Engineer: The target is dihydrodipicolinate reductase from Aestuariivirga: MFTTRAAALRFWGVALALAALAAPAAAEKLQGAALKSFISGKRIYLAVPLGGEIPLTYRPGGVVDGSGEAAGLGRYMTPKDSGRWWVSGEKLCQKWRQWYDGKTFCFTVTKLAANKIKWVRDDGRSGVARLR

The starting minibinder is: MSISEEIEEAAEEFIREYFERERRRGRKRIDFSEFRRELLEFFVEKVREIARRRGIKNPRQLMARYIFDFFFLAEELFNRNKERFFDFFFFRRR

Predicted complex (target, then binder):
Amino acid sequence: MFTTRAAALRFWGVALALAALAAPAAAEKLQGAALKSFISGKRIYLAVPLGGEIPLTYRPGGVVDGSGEAAGLGRYMTPKDSGRWWVSGEKLCQKWRQWYDGKTFCFTVTKLAANKIKWVRDDGRSGVARLR
Amino acid sequence: MSISEEIEEAAEEFIREYFERERRRGRKRIDFSEFRRELLEFFVEKVREIARRRGIKNPRQLMARYIFDFFFLAEELFNRNKERFFDFFFFRRR
């Protein structure tokens, strides 16, 4: 570092830039083949706002399974369901047999960390999930 | 009115009444475990009521259809009301 005092971004500017570059939370939007490769075969734990997680298994070939048993929902509802998933351009789409009234919906997926994603649904609802 | 719209309207009423009750109690912190339990019990009873009124014979299936959208709506409403709840107590005076 041979910068003179005239450089306002001398030592501190470099440190700030390096800290920003070293931040592990550089979000990465996943889409297309990268999204499909990332999701396929993963077990994903959907965070629910009332506490707990819903384990989902995204199988190769486009089947997704889920169970509310780990979140204690079996007392209130039929806890298991299955559906289809696919990638359409920039989005992960899915259609469950019962959950979400059986409707097709799609969301963007942003990787927040090695084992954490943010999802944003077409209607603006959003949340997080972790992977195993 | 669709079932989805009835559930959304009911969630708004529950969240409003929950925070009004907590203000009357003078609570400065929300007991999240209590909130979760009451919200789930409310959802279950509301779906059973809708099923009875509409002649739907399997309310557990109906719950499975709407519970997750209900959860995500409830989070949105809770966060909106939580800000006003804390503004009320820590307020306004800055």

Analyst: Every structure and binding outcome here is computed, and none is measured.

Engineer: The first trial is Ile67→Leu, in the binder's third helix. How does it fare?

Analyst: It ranks lower than the start. Leucine touches the target's Leu73 and Met77 just as isoleucine does, but binder Phe68 loses target Val48. The shifted branch may disturb neighboring packing.

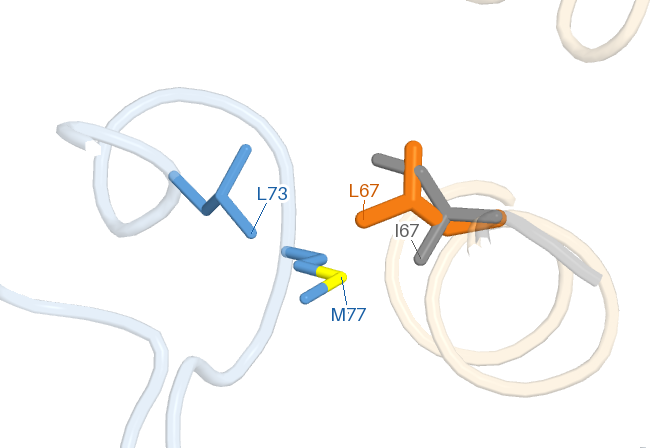
Ile67→Leu beside Leu73 and Met77, with the old side chain gray, the new one orange and target residues blue. Here and below, any dashes link polar atoms that lie close in one sampled model; the text follows the consensus of the predictions, so the two can differ.

Engineer: What about Ala64→Asn, in the same helix?

Analyst: The calculation strongly disfavors it. Alanine rests against target Met77, whereas asparagine gives that up for hydrogen bonds to target Thr78 and the Tyr100 backbone. The binder's Phe68 also loses Val48, and its Asp69 loses a salt bridge to Arg125. A larger polar group probably fits poorly here.

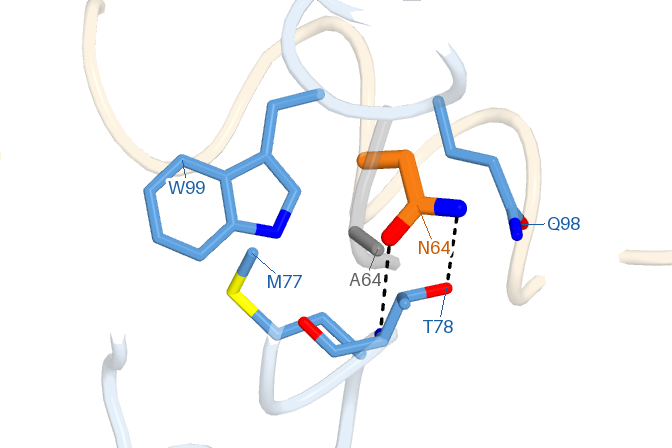
Ala64→Asn with target Met77, Thr78, Gln98 and Trp99.

Engineer: And Phe72→Ile, further along that helix?

Analyst: It is predicted to weaken binding. The phenyl ring meets target Leu46, Pro49 and Trp119; isoleucine keeps only Trp119 and adds Arg125. Binder Phe68, Asp69 and Glu75 lose contacts too. A short, branched chain seems unable to cover the same surface.

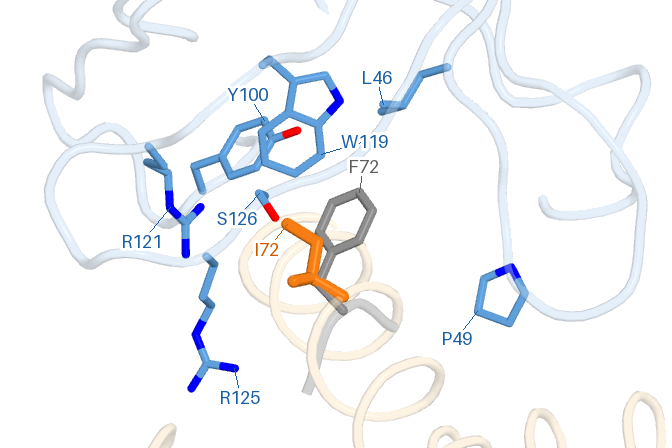
Phe72→Ile with target Leu46, Pro49, Trp119 and Arg125.

Engineer: What does Arg60→His do, early in the third helix?

Analyst: It ranks far lower. Arginine hydrogen-bonds to the target backbone at Gly74, Arg75 and Met77, and lies against Tyr76 and Met77. Histidine retains only the Met77 packing, probably lacking the reach and the spread of hydrogen-bond donors.

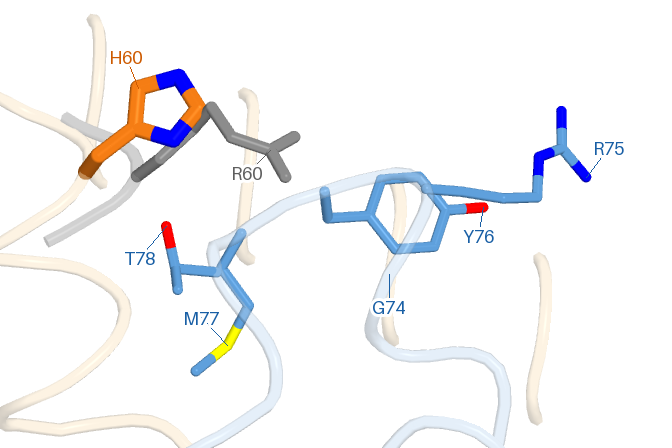
Arg60→His beside target Gly74 through Thr78.

Engineer: How about Tyr66→His, also in that helix?

Analyst: The calculation favors it, so it becomes the running best. Tyrosine touches and hydrogen-bonds to target Asp101. Histidine keeps the touch without the bond, while binder Arg65 gains a hydrogen bond to Asp101's backbone. The smaller ring may let its neighbor settle against this loop.

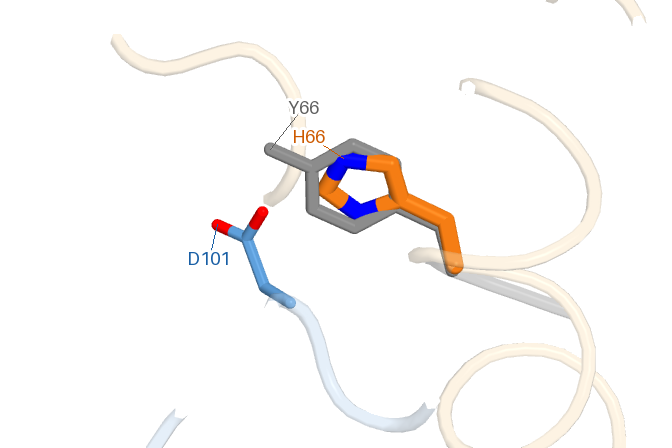
Tyr66→His beside target Asp101.

Engineer: With His66 in place, what happens with Ile67→Leu?

Analyst: This time it ranks about level, and Ile67 stays. Contacts with target Leu73 and Met77 persist, while the binder's Glu8 gains a salt bridge to Arg125 and its Arg36 bonds to the Pro49 backbone. Leucine's earlier penalty seems to depend on context.

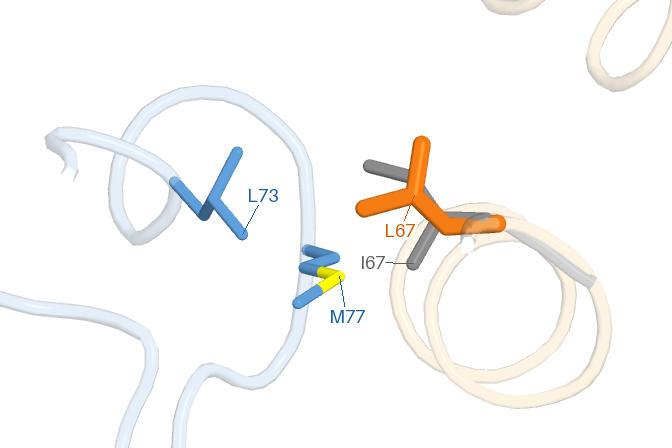
Ile67→Leu in the His66 design, with target Leu73 and Met77.

Engineer: And Glu75→Val, later in the third helix?

Analyst: It is predicted to be tolerated, without gain. Either side chain touches target Pro49, so the charge appears dispensable. New contacts from binder Ser4, Glu8 and Arg36 bring no net advantage, and Glu75 stays.

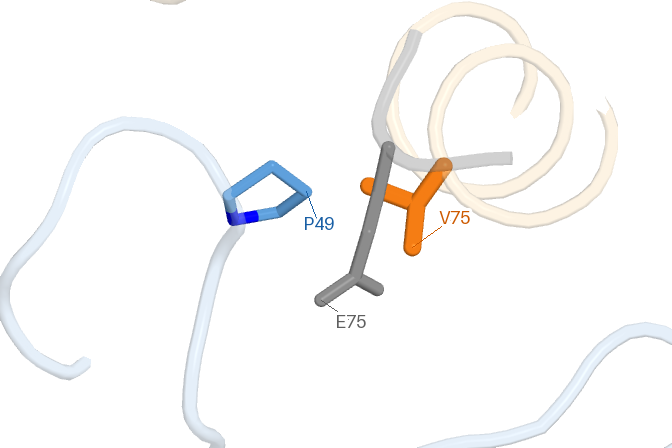
Glu75→Val beside target Pro49.

Engineer: What comes of Arg60→Tyr?

Analyst: It is predicted to bind worse than the running best. The ring preserves packing with target Tyr76 and Met77 but makes none of arginine's backbone hydrogen bonds. The binder's Gln61 also loses Gln98, and its Phe68 loses Val48. Bulk apparently cannot replace those bonds.

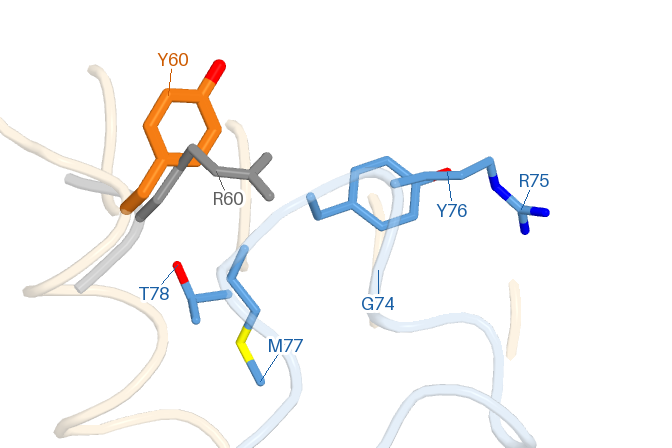
Arg60→Tyr beside target Gly74 through Thr78.

Engineer: What about Glu75→Gln?

Analyst: The ranking barely moves, so the substitution is not kept. Glutamine has much the same shape without the charge and still meets target Pro49, again suggesting a simple nonpolar contact.

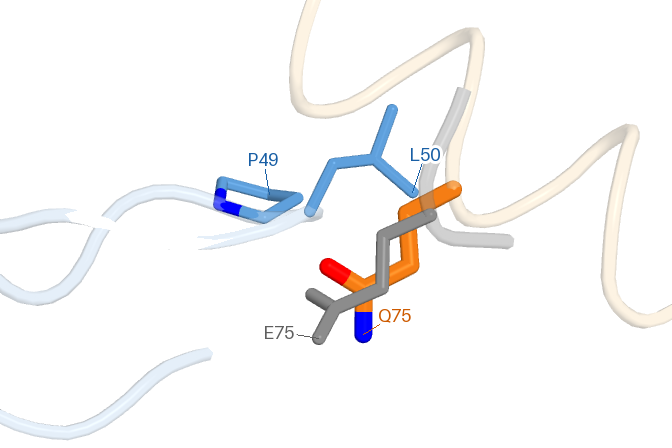
Glu75→Gln with target Pro49 and Leu50.

Engineer: How does Ile67→Ala do?

Analyst: It is predicted to be tolerated, though it does not displace the running best. Alanine keeps target Met77 but no longer reaches Leu73, while binder Asp69 picks up Tyr100. A large side chain seems optional here.

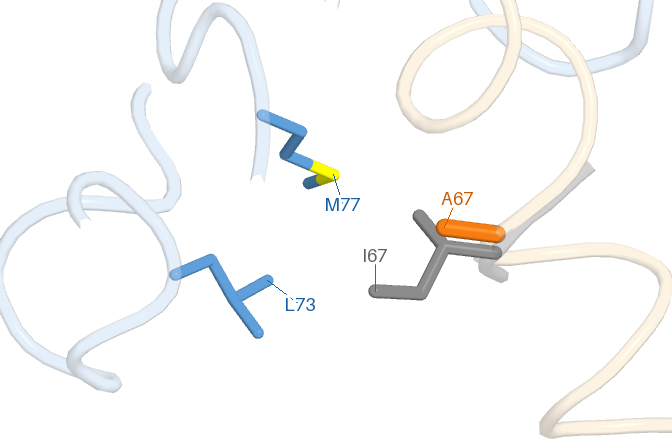
Ile67→Ala with target Leu73 and Met77.

Engineer: And Arg60→Leu?

Analyst: It is predicted to be very damaging. Leucine's side chain cannot hydrogen-bond, and it touches only target Met77. The binder's Met63 loses Tyr76, and its Arg65 loses the hydrogen bond gained with His66. A new bond from binder Arg36 to the target's Ala71 backbone does not compensate.

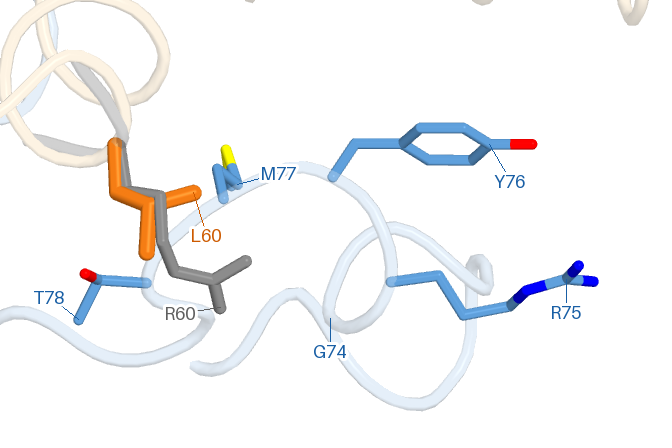
Arg60→Leu beside target Gly74 through Thr78.

Engineer: What does Phe78→Leu do, further down the binder's third helix?

Analyst: Predicted binding is essentially unchanged, and Phe78 stays. Neither residue touches the target consistently, which probably explains why losing the ring matters little.

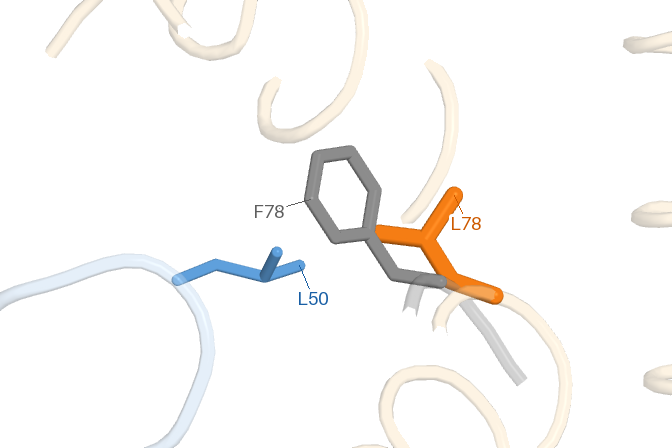
Phe78→Leu with target Leu50.

Engineer: How about the binder's Arg65→Tyr?

Analyst: It is strongly disfavored by the calculation. Arginine forms a salt bridge with target Asp101, hydrogen-bonds to the backbone at Tyr100 and Asp101, and touches Gln98. Tyrosine lies against Tyr100, Asp101 and Lys103 and bonds to Lys103, but loses the charge pair and backbone bonds. Binder Arg60 also loses its bonds to Gly74 and Arg75, suggesting that the disturbance spreads along the helix.

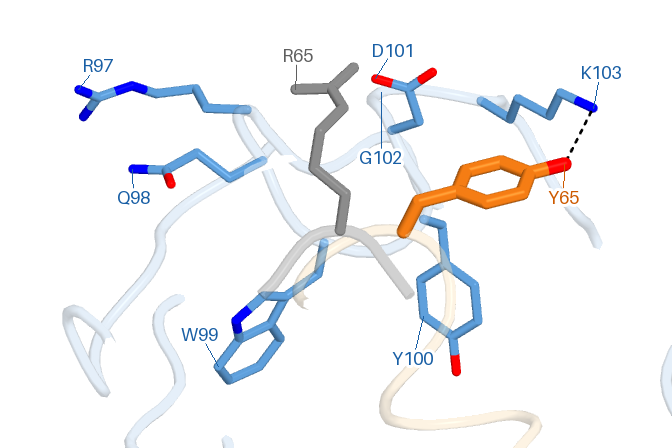
Arg65→Tyr beside target Arg97 through Lys103.

Engineer: And Asn79→Ser, in the same helix?

Analyst: It ranks about the same and is not carried forward. Neither polar side chain makes a lasting contact with the target.

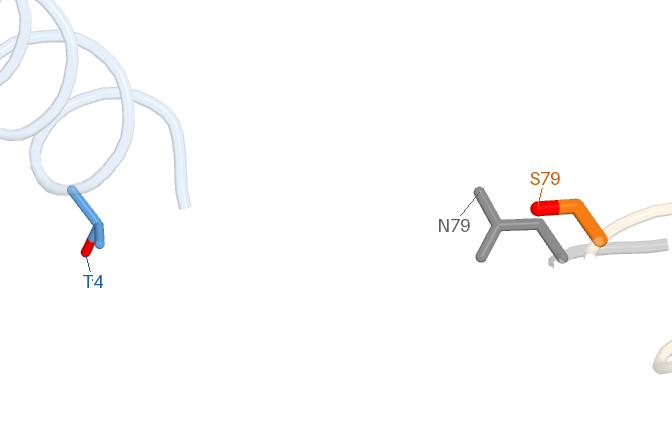
Asn79→Ser with target Thr4.

Engineer: What happens with Arg60→Met?

Analyst: Binding is predicted to weaken. Methionine is long enough to touch target Tyr76 and Met77, but the backbone hydrogen bonds vanish, and binder Met63 loses Tyr76. Tyrosine and methionine both keep the Tyr76 contact from position 60, which may be why they suffer less than histidine and leucine.

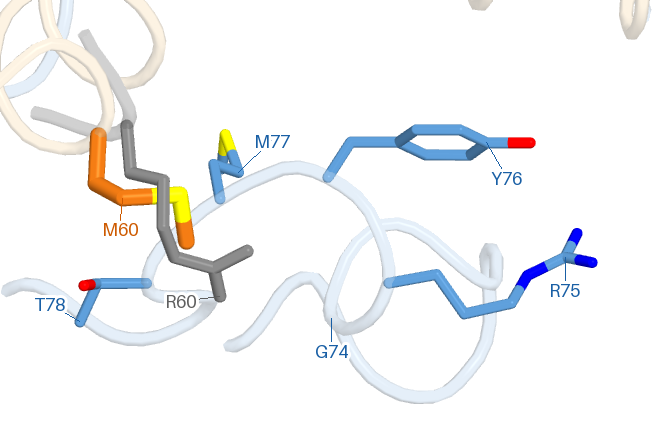
Arg60→Met beside target Gly74 through Thr78.

Engineer: What about Phe78→Trp in the binder?

Analyst: The calculation is indifferent, so Phe78 remains. Even the larger ring finds no consistent contact with the target.

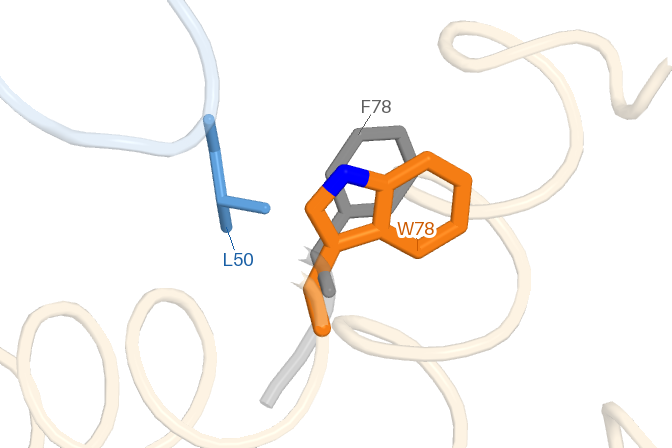
Phe78→Trp with target Leu50.

Engineer: How does Phe72→Tyr fare?

Analyst: It is predicted to strengthen binding and joins His66 in the running best. The ring keeps target Pro49 and Trp119 and trades Leu46 for Arg125. The binder's Met63 gains Met77, while its Arg60 loses Tyr76. Isoleucine also reached Arg125 but lost Pro49, so the advantage may lie in spanning both. The hydroxyl shows no hydrogen bond that would explain it.

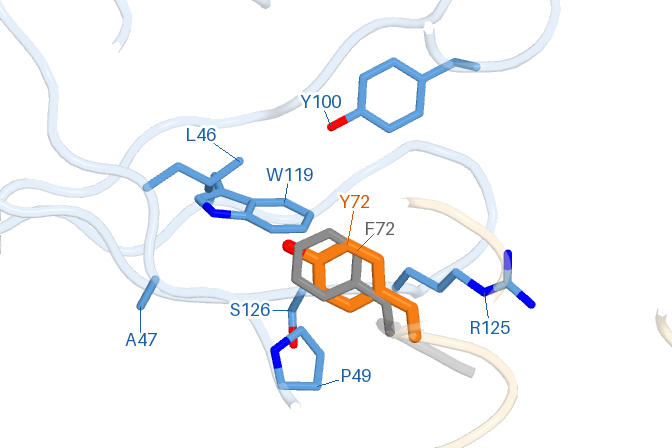
Phe72→Tyr with target Leu46, Pro49, Trp119 and Arg125.

Engineer: With Tyr72 present, what does Glu75→Val do?

Analyst: It again ranks about level, and Glu75 stays. Valine still touches target Pro49. The binder's Arg60 regains Tyr76, while its Phe32 and Arg36 lose interactions with Leu50 and its Met63 loses Met77, with little net effect.

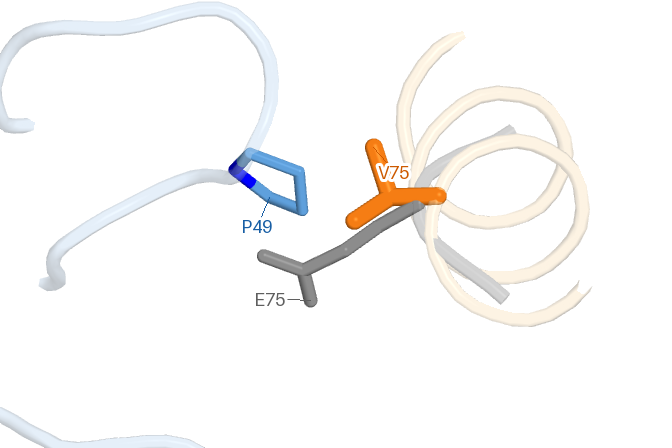
Glu75→Val in the Tyr72 design, beside target Pro49.

Engineer: And Arg36→Lys, in the binder's second helix?

Analyst: It is predicted to be tolerated but no better, so Arg36 stays. Both residues lie against target Leu50 and hydrogen-bond to its backbone. Either long, positively charged side chain seems to serve.

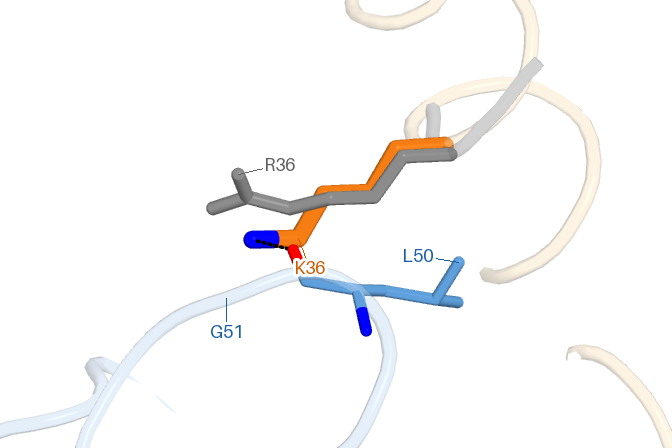
Arg36→Lys with target Leu50 and Gly51.

Engineer: Which design comes out best overall?

Analyst: The one carrying Tyr66→His and Phe72→Tyr. It ranks higher than the start, with a confidently predicted interface. Its sequence is: MSISEEIEEAAEEFIREYFERERRRGRKRIDFSEFRRELLEFFVEKVREIARRRGIKNPRQLMARHIFDFFYLAEELFNRNKERFFDFFFFRRR

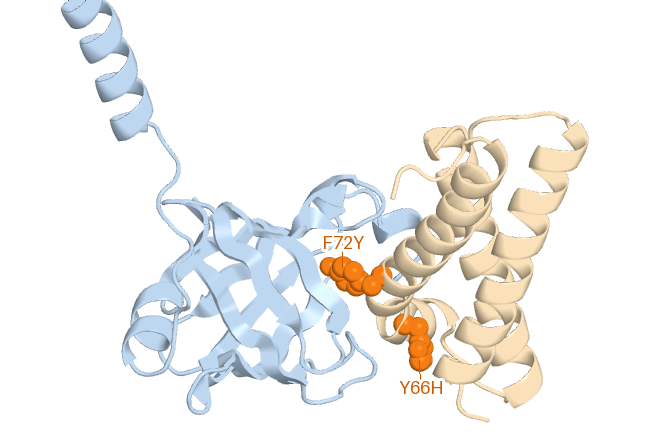
The final complex, with the target pale blue, the binder pale orange and the side chains that differ from the start as orange spheres.

Engineer: So what does this target want from a binder?

Analyst: The predictions favor an interface carried mainly by the third helix, with arginines at binder positions 60 and 65. Arg60 bonds to the target backbone at Gly74, Arg75 and Met77, and Arg65 pairs with target Asp101. Beside them, they prefer small alanine at 64, against target Met77, and histidine over tyrosine at 66. At 72 they favor an aromatic ring, especially tyrosine, across target Pro49, Trp119 and Arg125.

Binder Phe68 sits among target Val48, Ile54, Leu73, Met77, Trp99 and Tyr100, and binder Asp69 pairs with target Arg121 and Arg125. Both look central, though neither is substituted in these trials. Binder positions 36, 75, 78 and 79 accept the substitutions tried, as does 67 once His66 is present.

The calculations argue against replacing either key arginine, putting asparagine at 64, or swapping the ring at 72 for isoleucine, even when the new residue makes contacts of its own.